# A minibinder on the surface of a Lar family protein

The binder covered a patch of strands and loops on a bacterial restriction alleviation protein of the Lar family. This surface combined acidic, aromatic and aliphatic side chains.

Target sequence: MLNKSSSFMCPVCGYPDLNEAPYDSFGCATYSICPCCGTEFGYDDSEVSHSVLREKWVNGGMKWWSEYLPSSTNWNPVRQLEEAGLASGK

Starting binder, 84 residues: SRARVREYIKAVLRRPSGYTPPQVRGVIRRLLEEGDTSIFDGFSPSELKEVMSHLQKAKGRWGLEKIQRVLDRLLELVEEKEAQ

This is the structural model for those sequences.
Amino acid sequence: MLNKSSSFMCPVCGYPDLNEAPYDSFGCATYSICPCCGTEFGYDDSEVSHSVLREKWVNGGMKWWSEYLPSSTNWNPVRQLEEAGLASGK
Amino acid sequence: SRARVREYIKAVLRRPSGYTPPQVRGVIRRLLEEGDTSIFDGFSPSELKEVMSHLQKAKGRWGLEKIQRVLDRLLELVEEKEAQ
Repeated sequence: MLNKSSSFMCPVCGYPDLNEAPYDSFGCATYSICPCCGTEFGYDDSEVSHSVLREKWVNGGMKWWSEYLPSSTNWNPVRQLEEAGLASGK
Repeated sequence: SRARVREYIKAVLRRPSGYTPPQVRGVIRRLLEEGDTSIFDGFSPSELKEVMSHLQKAKGRWGLEKIQRVLDRLLELVEEKEAQ
């Protein structure tokens, strides 16, 4: 198991490099925000499932959300979903 | 502390109409109405960008267009700190 320097995967869009877990070890939401899809954990997902949020993000064009924490130059949202096991039908 | 300030700002931005202690509410209003960023003196560029993520979220969630002026001001501050 990796320590605090490890990254976490976004359960909505599959972004692999979150620097804070969406939920702590007790399962409580951290209110962190994924820079890729913009989901605030504890707020946006409180009454809406991650798969519904993912569908909305995909239908909106899979856009990188953060204006201030930029994506890598080779970011590919379709590959991101595939590598996370979240591609269509998931 | 800066962690405490961050948490208060995040809480207010999630629920702008909710109860907020008067001292915090005054600071947030000056930030949003006057662009007073003094509350962030001593923040690193990375800490400022985290705050800016929450401001960006609040702008989209609540339609608070005045937040854009604060974001522009904080971006200038980040650029100044990174140029040093």

The target's strands supplied Tyr31, Ile33, Gly38 and Glu40, and its loops supplied Tyr43, Asp44 and the stretch from Trp65 to Leu69. The binder laid helix 3 across the patch, with further contacts from helices 1 and 4. All structures and binding outcomes here were predicted by computer, and none was measured. Each design was made from, and compared with, the best one so far, called the baseline.

## 1. S53E, H54R and Q56R

The binder with S53E, H54R and Q56R was predicted to underperform the baseline by a wide margin. On helix 3, Ser53 had only grazed the target, His54 had rested on target Ile33, and Gln56 had hydrogen-bonded to the backbone of target Trp65 and Glu67. The variant could not be placed reliably. Long, charged side chains may have fitted poorly here, but no single substitution could be blamed.

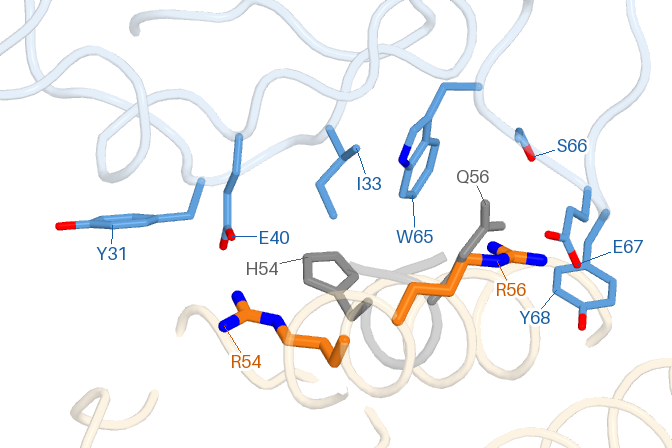
Q56R and H54R overlaid on the baseline pose near target Ile33, Trp65 and Glu67, with old side chains gray, new ones orange and target residues blue. Throughout, dashed lines are the polar contacts of just the one model drawn; only those that persist from model to model count as bonds in the text.

## 2. K57Q and R61K

The K57Q and R61K substitutions severely compromised predicted affinity. Binder Lys57 had formed a salt bridge with target Asp44, and binder Arg61, a turn along helix 3, with target Glu40 and Asp44. No convincing pose emerged. Glutamine lacks charge and lysine lacks arginine's broad guanidinium group, so the pair probably matched these carboxylates less well.

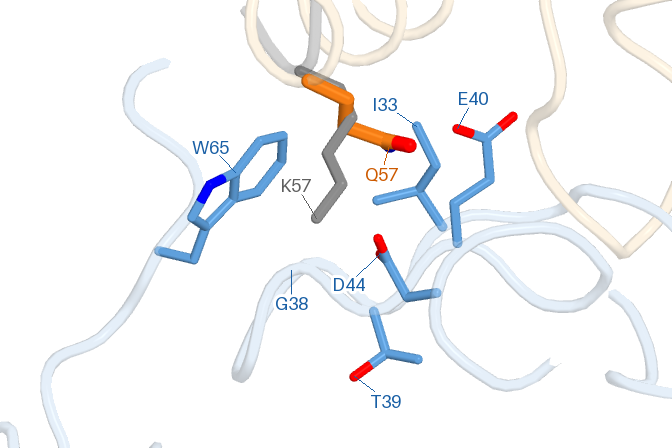
K57Q overlaid on the baseline pose near target Ile33, Gly38, Asp44 and Trp65.

## 3. G60Q

Relative to the baseline, G60Q made a better binder in the prediction. Gly60, on the binder's helix 3, had made no stable contact, whereas glutamine reached target Trp65, lying against it and forming a hydrogen bond. That contact plausibly explained the gain, and replacing glycine may also have steadied the helix. This design became the baseline.

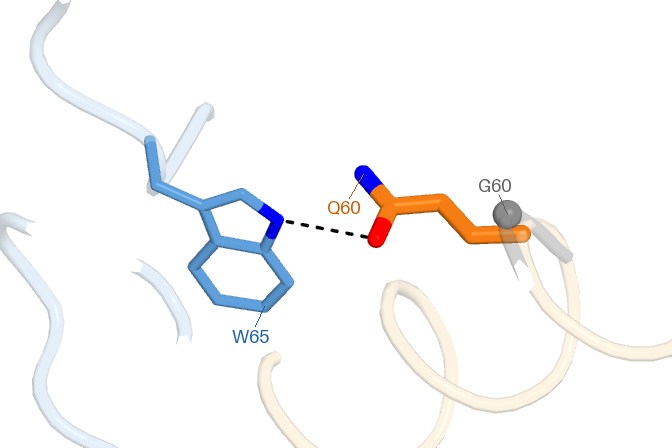
G60Q beside target Trp65.

## 4. K49A

Modelled engagement of the target by the K49A variant waned. Both lysine and alanine at this helix 3 position touched target Leu69. Lysine's long hydrocarbon stem presumably covered the leucine better than a methyl group could. The baseline kept Lys49.

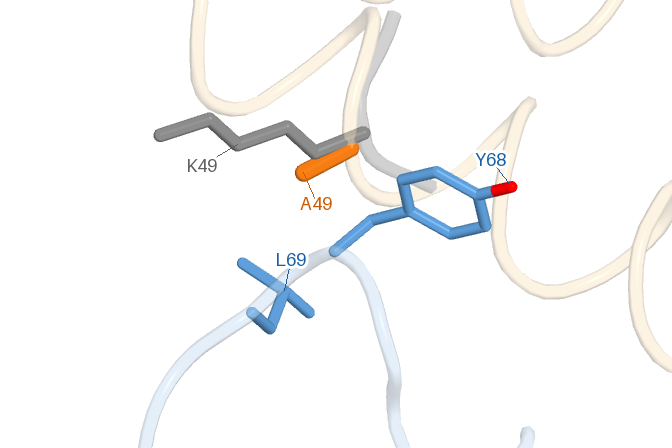
K49A beside target Tyr68 and Leu69.

## 5. S53F

The binder with S53F was computed to underperform the baseline. The helix 3 serine had sat against target Trp65, and phenylalanine also reached target Ile33, Pro35 and Leu69. The added contacts did not explain the loss, although the ring may have been too bulky to let the helix settle.

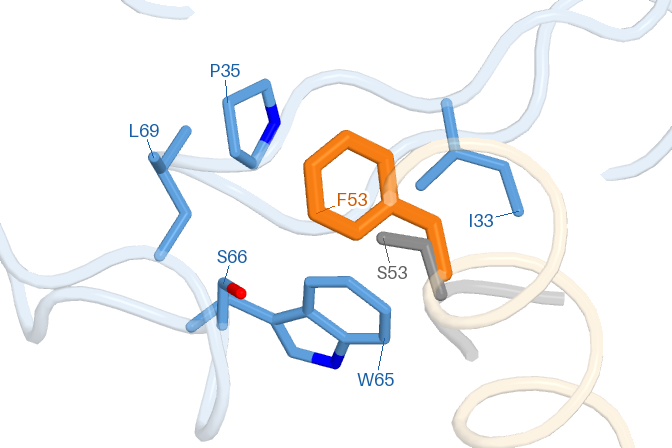
S53F among target Ile33, Pro35, Trp65 and Leu69.

## 6. K57Q

The K57Q substitution alone sharply compromised predicted affinity. Glutamine preserved the lysine's packing against target Ile33 and Trp65 and its hydrogen bond to the backbone of target Gly38. Only the salt bridge to target Asp44 disappeared, which strongly suggested that this position needed its positive charge.

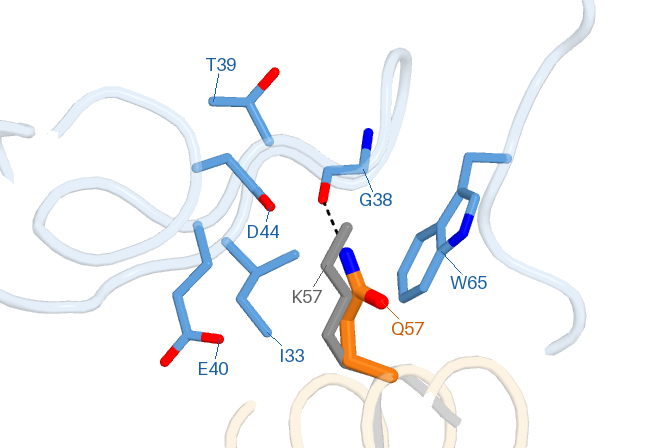
K57Q with target Ile33, Gly38, Asp44 and Trp65.

## 7. R15K, K57R and R61W

Relative to the baseline, R15K, K57R and R61W made a far poorer binder in the prediction. Binder loop position 15 had no lasting contact before or after. Binder Arg57 kept the lysine's interactions and added a salt bridge to target Glu40, but binder Trp61 lost the arginine's hold on target Glu40, Tyr43 and Asp44. The pose shifted, and binder Lys59 paired with target Glu67. Losing binder Arg61 seemed the likeliest cause, though it was not tested alone.

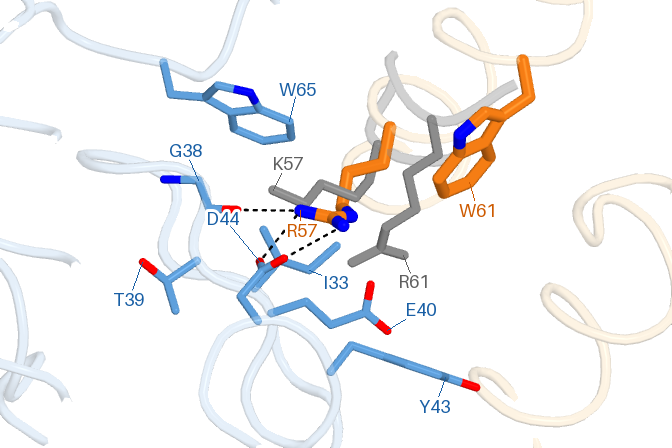
K57R and R61W with target Glu40, Tyr43, Asp44 and Trp65.

## 8. R14F, M52I and Q60M

Predicted engagement by the variant with R14F, M52I and Q60M fell steeply. Binder Arg14, on helix 1, had touched target Tyr31 and formed a salt bridge with target Glu40. On helix 3, Met52 had leaned on target Tyr68 and Gln60 had hydrogen-bonded to target Trp65. Without a trustworthy pose, the lost charge, the new branching and the lost amide all remained possible causes.

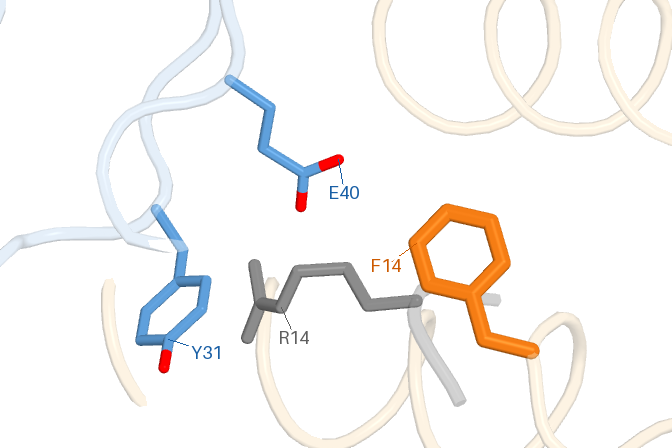
R14F with target Tyr31 and Glu40.

## 9. L71I

The binder with L71I was predicted to underperform the baseline. Leucine and isoleucine at this helix 4 position both lay against target Tyr68. The isomers differ in where they branch, but the contacts offered no explanation for the decline.

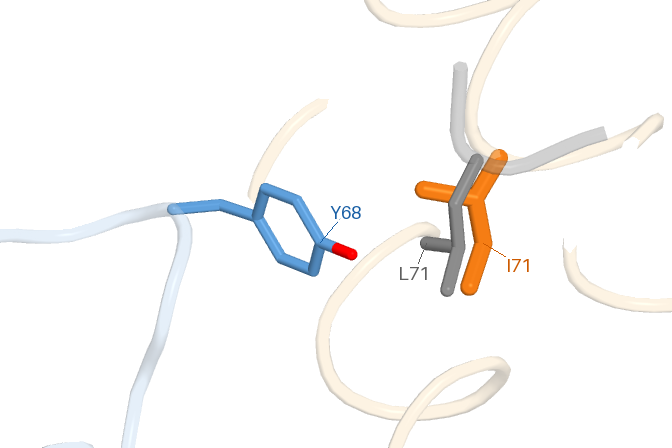
L71I beside target Tyr68.

## 10. L71V

The L71V substitution left predicted affinity about the same. Valine still met target Tyr68. Elsewhere, binder Arg14 lost its packing against target Tyr31 and its salt bridge to target Glu40. Binder Arg15 now engaged target Tyr31 and Glu20, and binder Ser17 hydrogen-bonded to target Glu40, perhaps in compensation. Valine is also beta-branched, so branching alone was a poor explanation for the isoleucine result. The baseline kept Leu71.

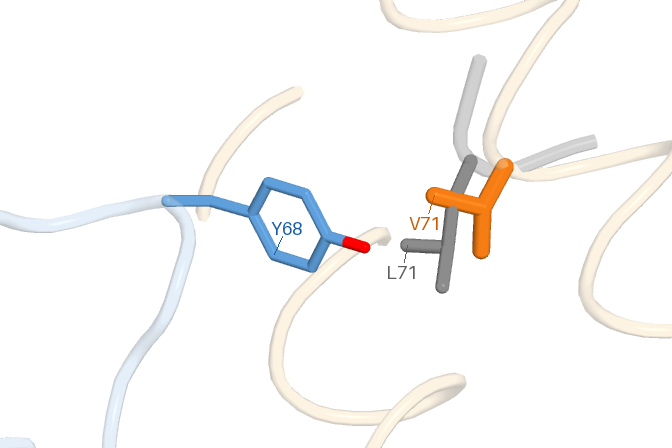
L71V beside target Tyr68.

## 11. Q56V

Relative to the baseline, Q56V made the binder far poorer in the calculation. Binder Gln56 had both touched target Trp65 and Glu67 and hydrogen-bonded to their backbone. The variant had no dependable pose. Valine's short, apolar side chain cannot form such bonds, so it probably removed an anchor for that target loop.

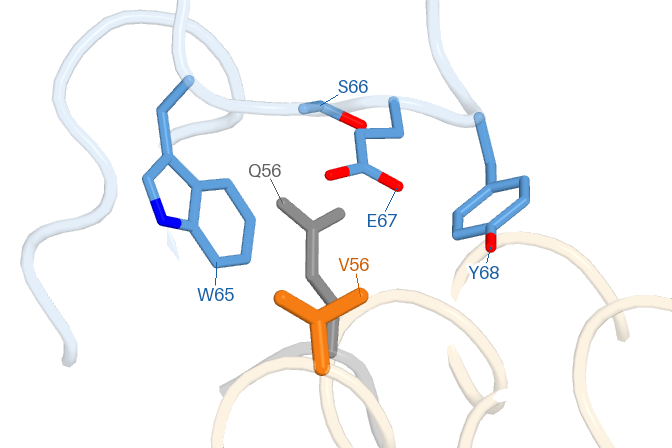
Q56V overlaid on the baseline pose near target Trp65, Ser66, Glu67 and Tyr68.

## 12. K49L and V51I

Modelled engagement by the variant with K49L and V51I intensified. On the binder's helix 3, Leu49 retained the contact with target Leu69 and also reached target Tyr68, while position 51 made no regular contact as either residue. A better hydrophobic fit at position 49 was the natural reading, though an indirect contribution from V51I remained possible. Both substitutions entered the baseline.

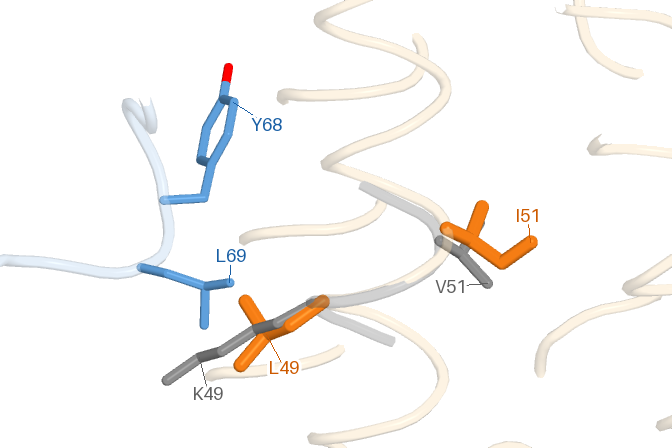
K49L and V51I with target Tyr68 and Leu69.

## 13. R14L and L71V

The binder with R14L and L71V was predicted to fall far short of the baseline. Binder Arg14 had contacted target Tyr31, Glu40 and Tyr43, and binder Leu71 target Tyr68. The variant could not be positioned with confidence. Because L71V had been tolerated on the previous baseline, suspicion fell on R14L or the combination. Yet design 10 had shed the Arg14 salt bridge without evident cost, so that bond alone was an incomplete explanation.

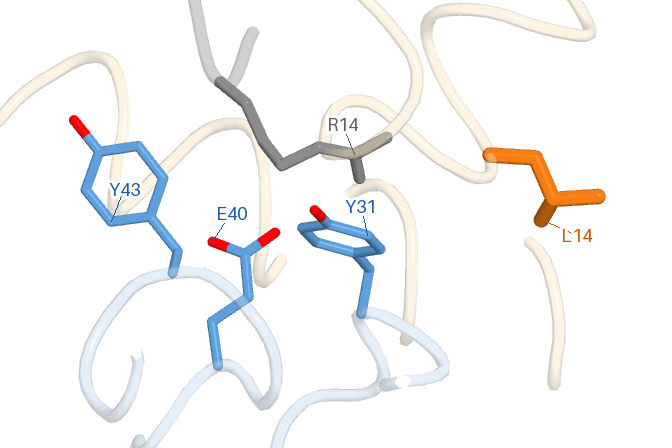
R14L overlaid on the baseline pose near target Tyr31, Glu40 and Tyr43.

## 14. T37Y, L75A and L77I

Together, T37Y, L75A and L77I boosted predicted affinity. Binder positions 37, in a loop, and 77, on helix 4, had no persistent target contact before or after. Ala75, also on helix 4, only brushed target Tyr68, against which the leucine had packed.

These local contacts did not account for the gain. Farther away, binder Arg14 released target Tyr31 and Glu40, binder Arg15 settled on that tyrosine, and binder Ser17 hydrogen-bonded to the glutamate and touched target Tyr43. This may have helped, although a similar rearrangement in design 10 had brought no net gain. All three substitutions joined the baseline.

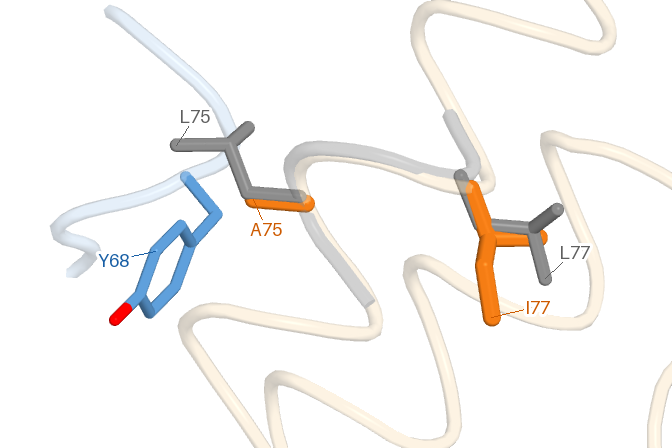
L75A and L77I with target Tyr68.

## 15. R15F, K57E and A75I

Relative to the baseline, R15F, K57E and A75I gave a much poorer predicted binder. Binder Arg15 had rested on target Tyr31, and binder Ala75 had skimmed target Tyr68. No reliable pose was found. K57E put a negative charge where lysine had paired with target Asp44, and repulsion there would agree with design 6, though the other substitutions may have contributed.

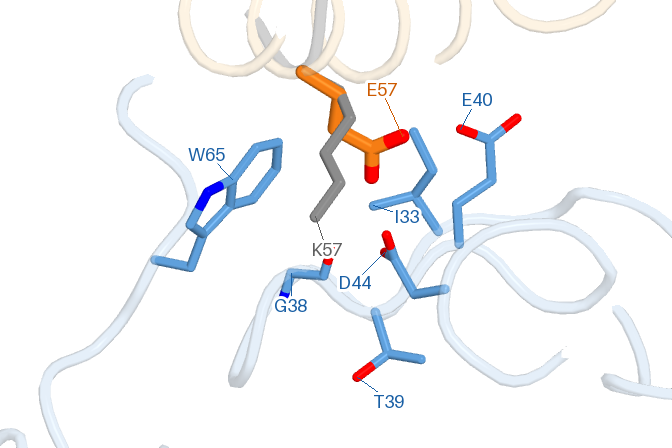
K57E overlaid on the baseline pose near target Glu40, Asp44 and Trp65.

## 16. S53A, Q56R and A75S

Computed engagement by the variant with S53A, Q56R and A75S waned greatly. Binder Ala53 touched target Trp65, and binder Ser75 touched target Tyr68. Binder Arg56 kept the hydrogen bond to the backbone of target Trp65 but traded the one to target Glu67 for a salt bridge. Binder Gln68 and Leu71 also lost their contacts with target Tyr68. Arginine may have disturbed the fit against this loop, but its effect was not isolated. The baseline stood.

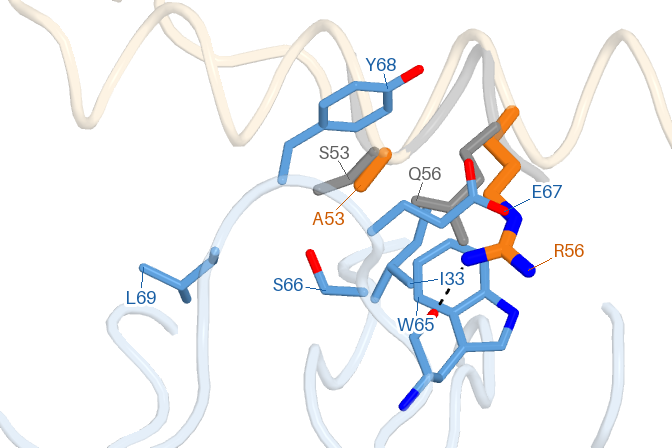
Q56R and S53A with target Ile33, Trp65, Glu67 and Tyr68.

## The final design and what the target wants

The best binder was design 14, which carried T37Y, K49L, V51I, G60Q, L75A and L77I. It was predicted to bind far better than the starting design, through a confidently modelled interface.

Final sequence: SRARVREYIKAVLRRPSGYTPPQVRGVIRRLLEEGDYSIFDGFSPSELLEIMSHLQKAKQRWGLEKIQRVLDRLAEIVEEKEAQ

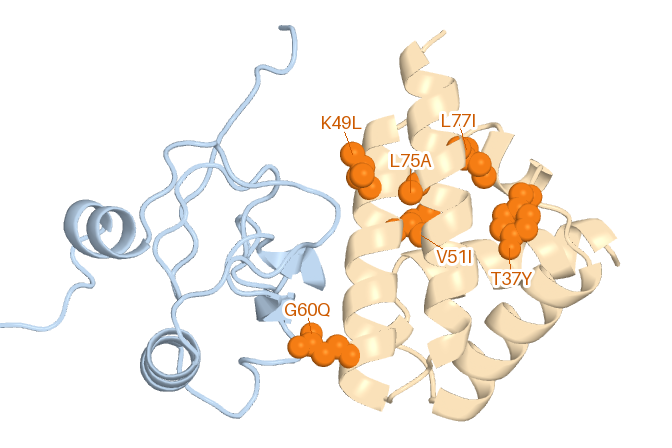
The final complex, with the target pale blue, the binder pale orange and side chains that differ from the start as orange spheres.

The predictions favored an interface carried by the binder's helix 3. Facing target Glu40 and Asp44, they favored positive side chains, Lys57 and Arg61, with the cleanest evidence for Lys57. Against target Trp65 and its loop, they favored hydrogen-bonding glutamines at binder positions 56 and 60. Around target Tyr68 and Leu69, the best design offered hydrophobic Leu49, Met52 and Leu71, plus a hydrogen bond from Gln68. Binder Arg15, Ser17 and His54 completed the cover over the target's strands.

The predictions argued against neutralizing binder position 57, and against valine at 56, phenylalanine at 53, alanine at 49 and isoleucine at 71. Arginine at 56 and hydrophobic replacements for binder Arg14, Arg15 or Arg61 also appeared only in much poorer designs, though always alongside other substitutions. Overall, the predictions favored keeping the charge pairs and backbone hydrogen bonds of helix 3 intact while adding modest contacts beside them.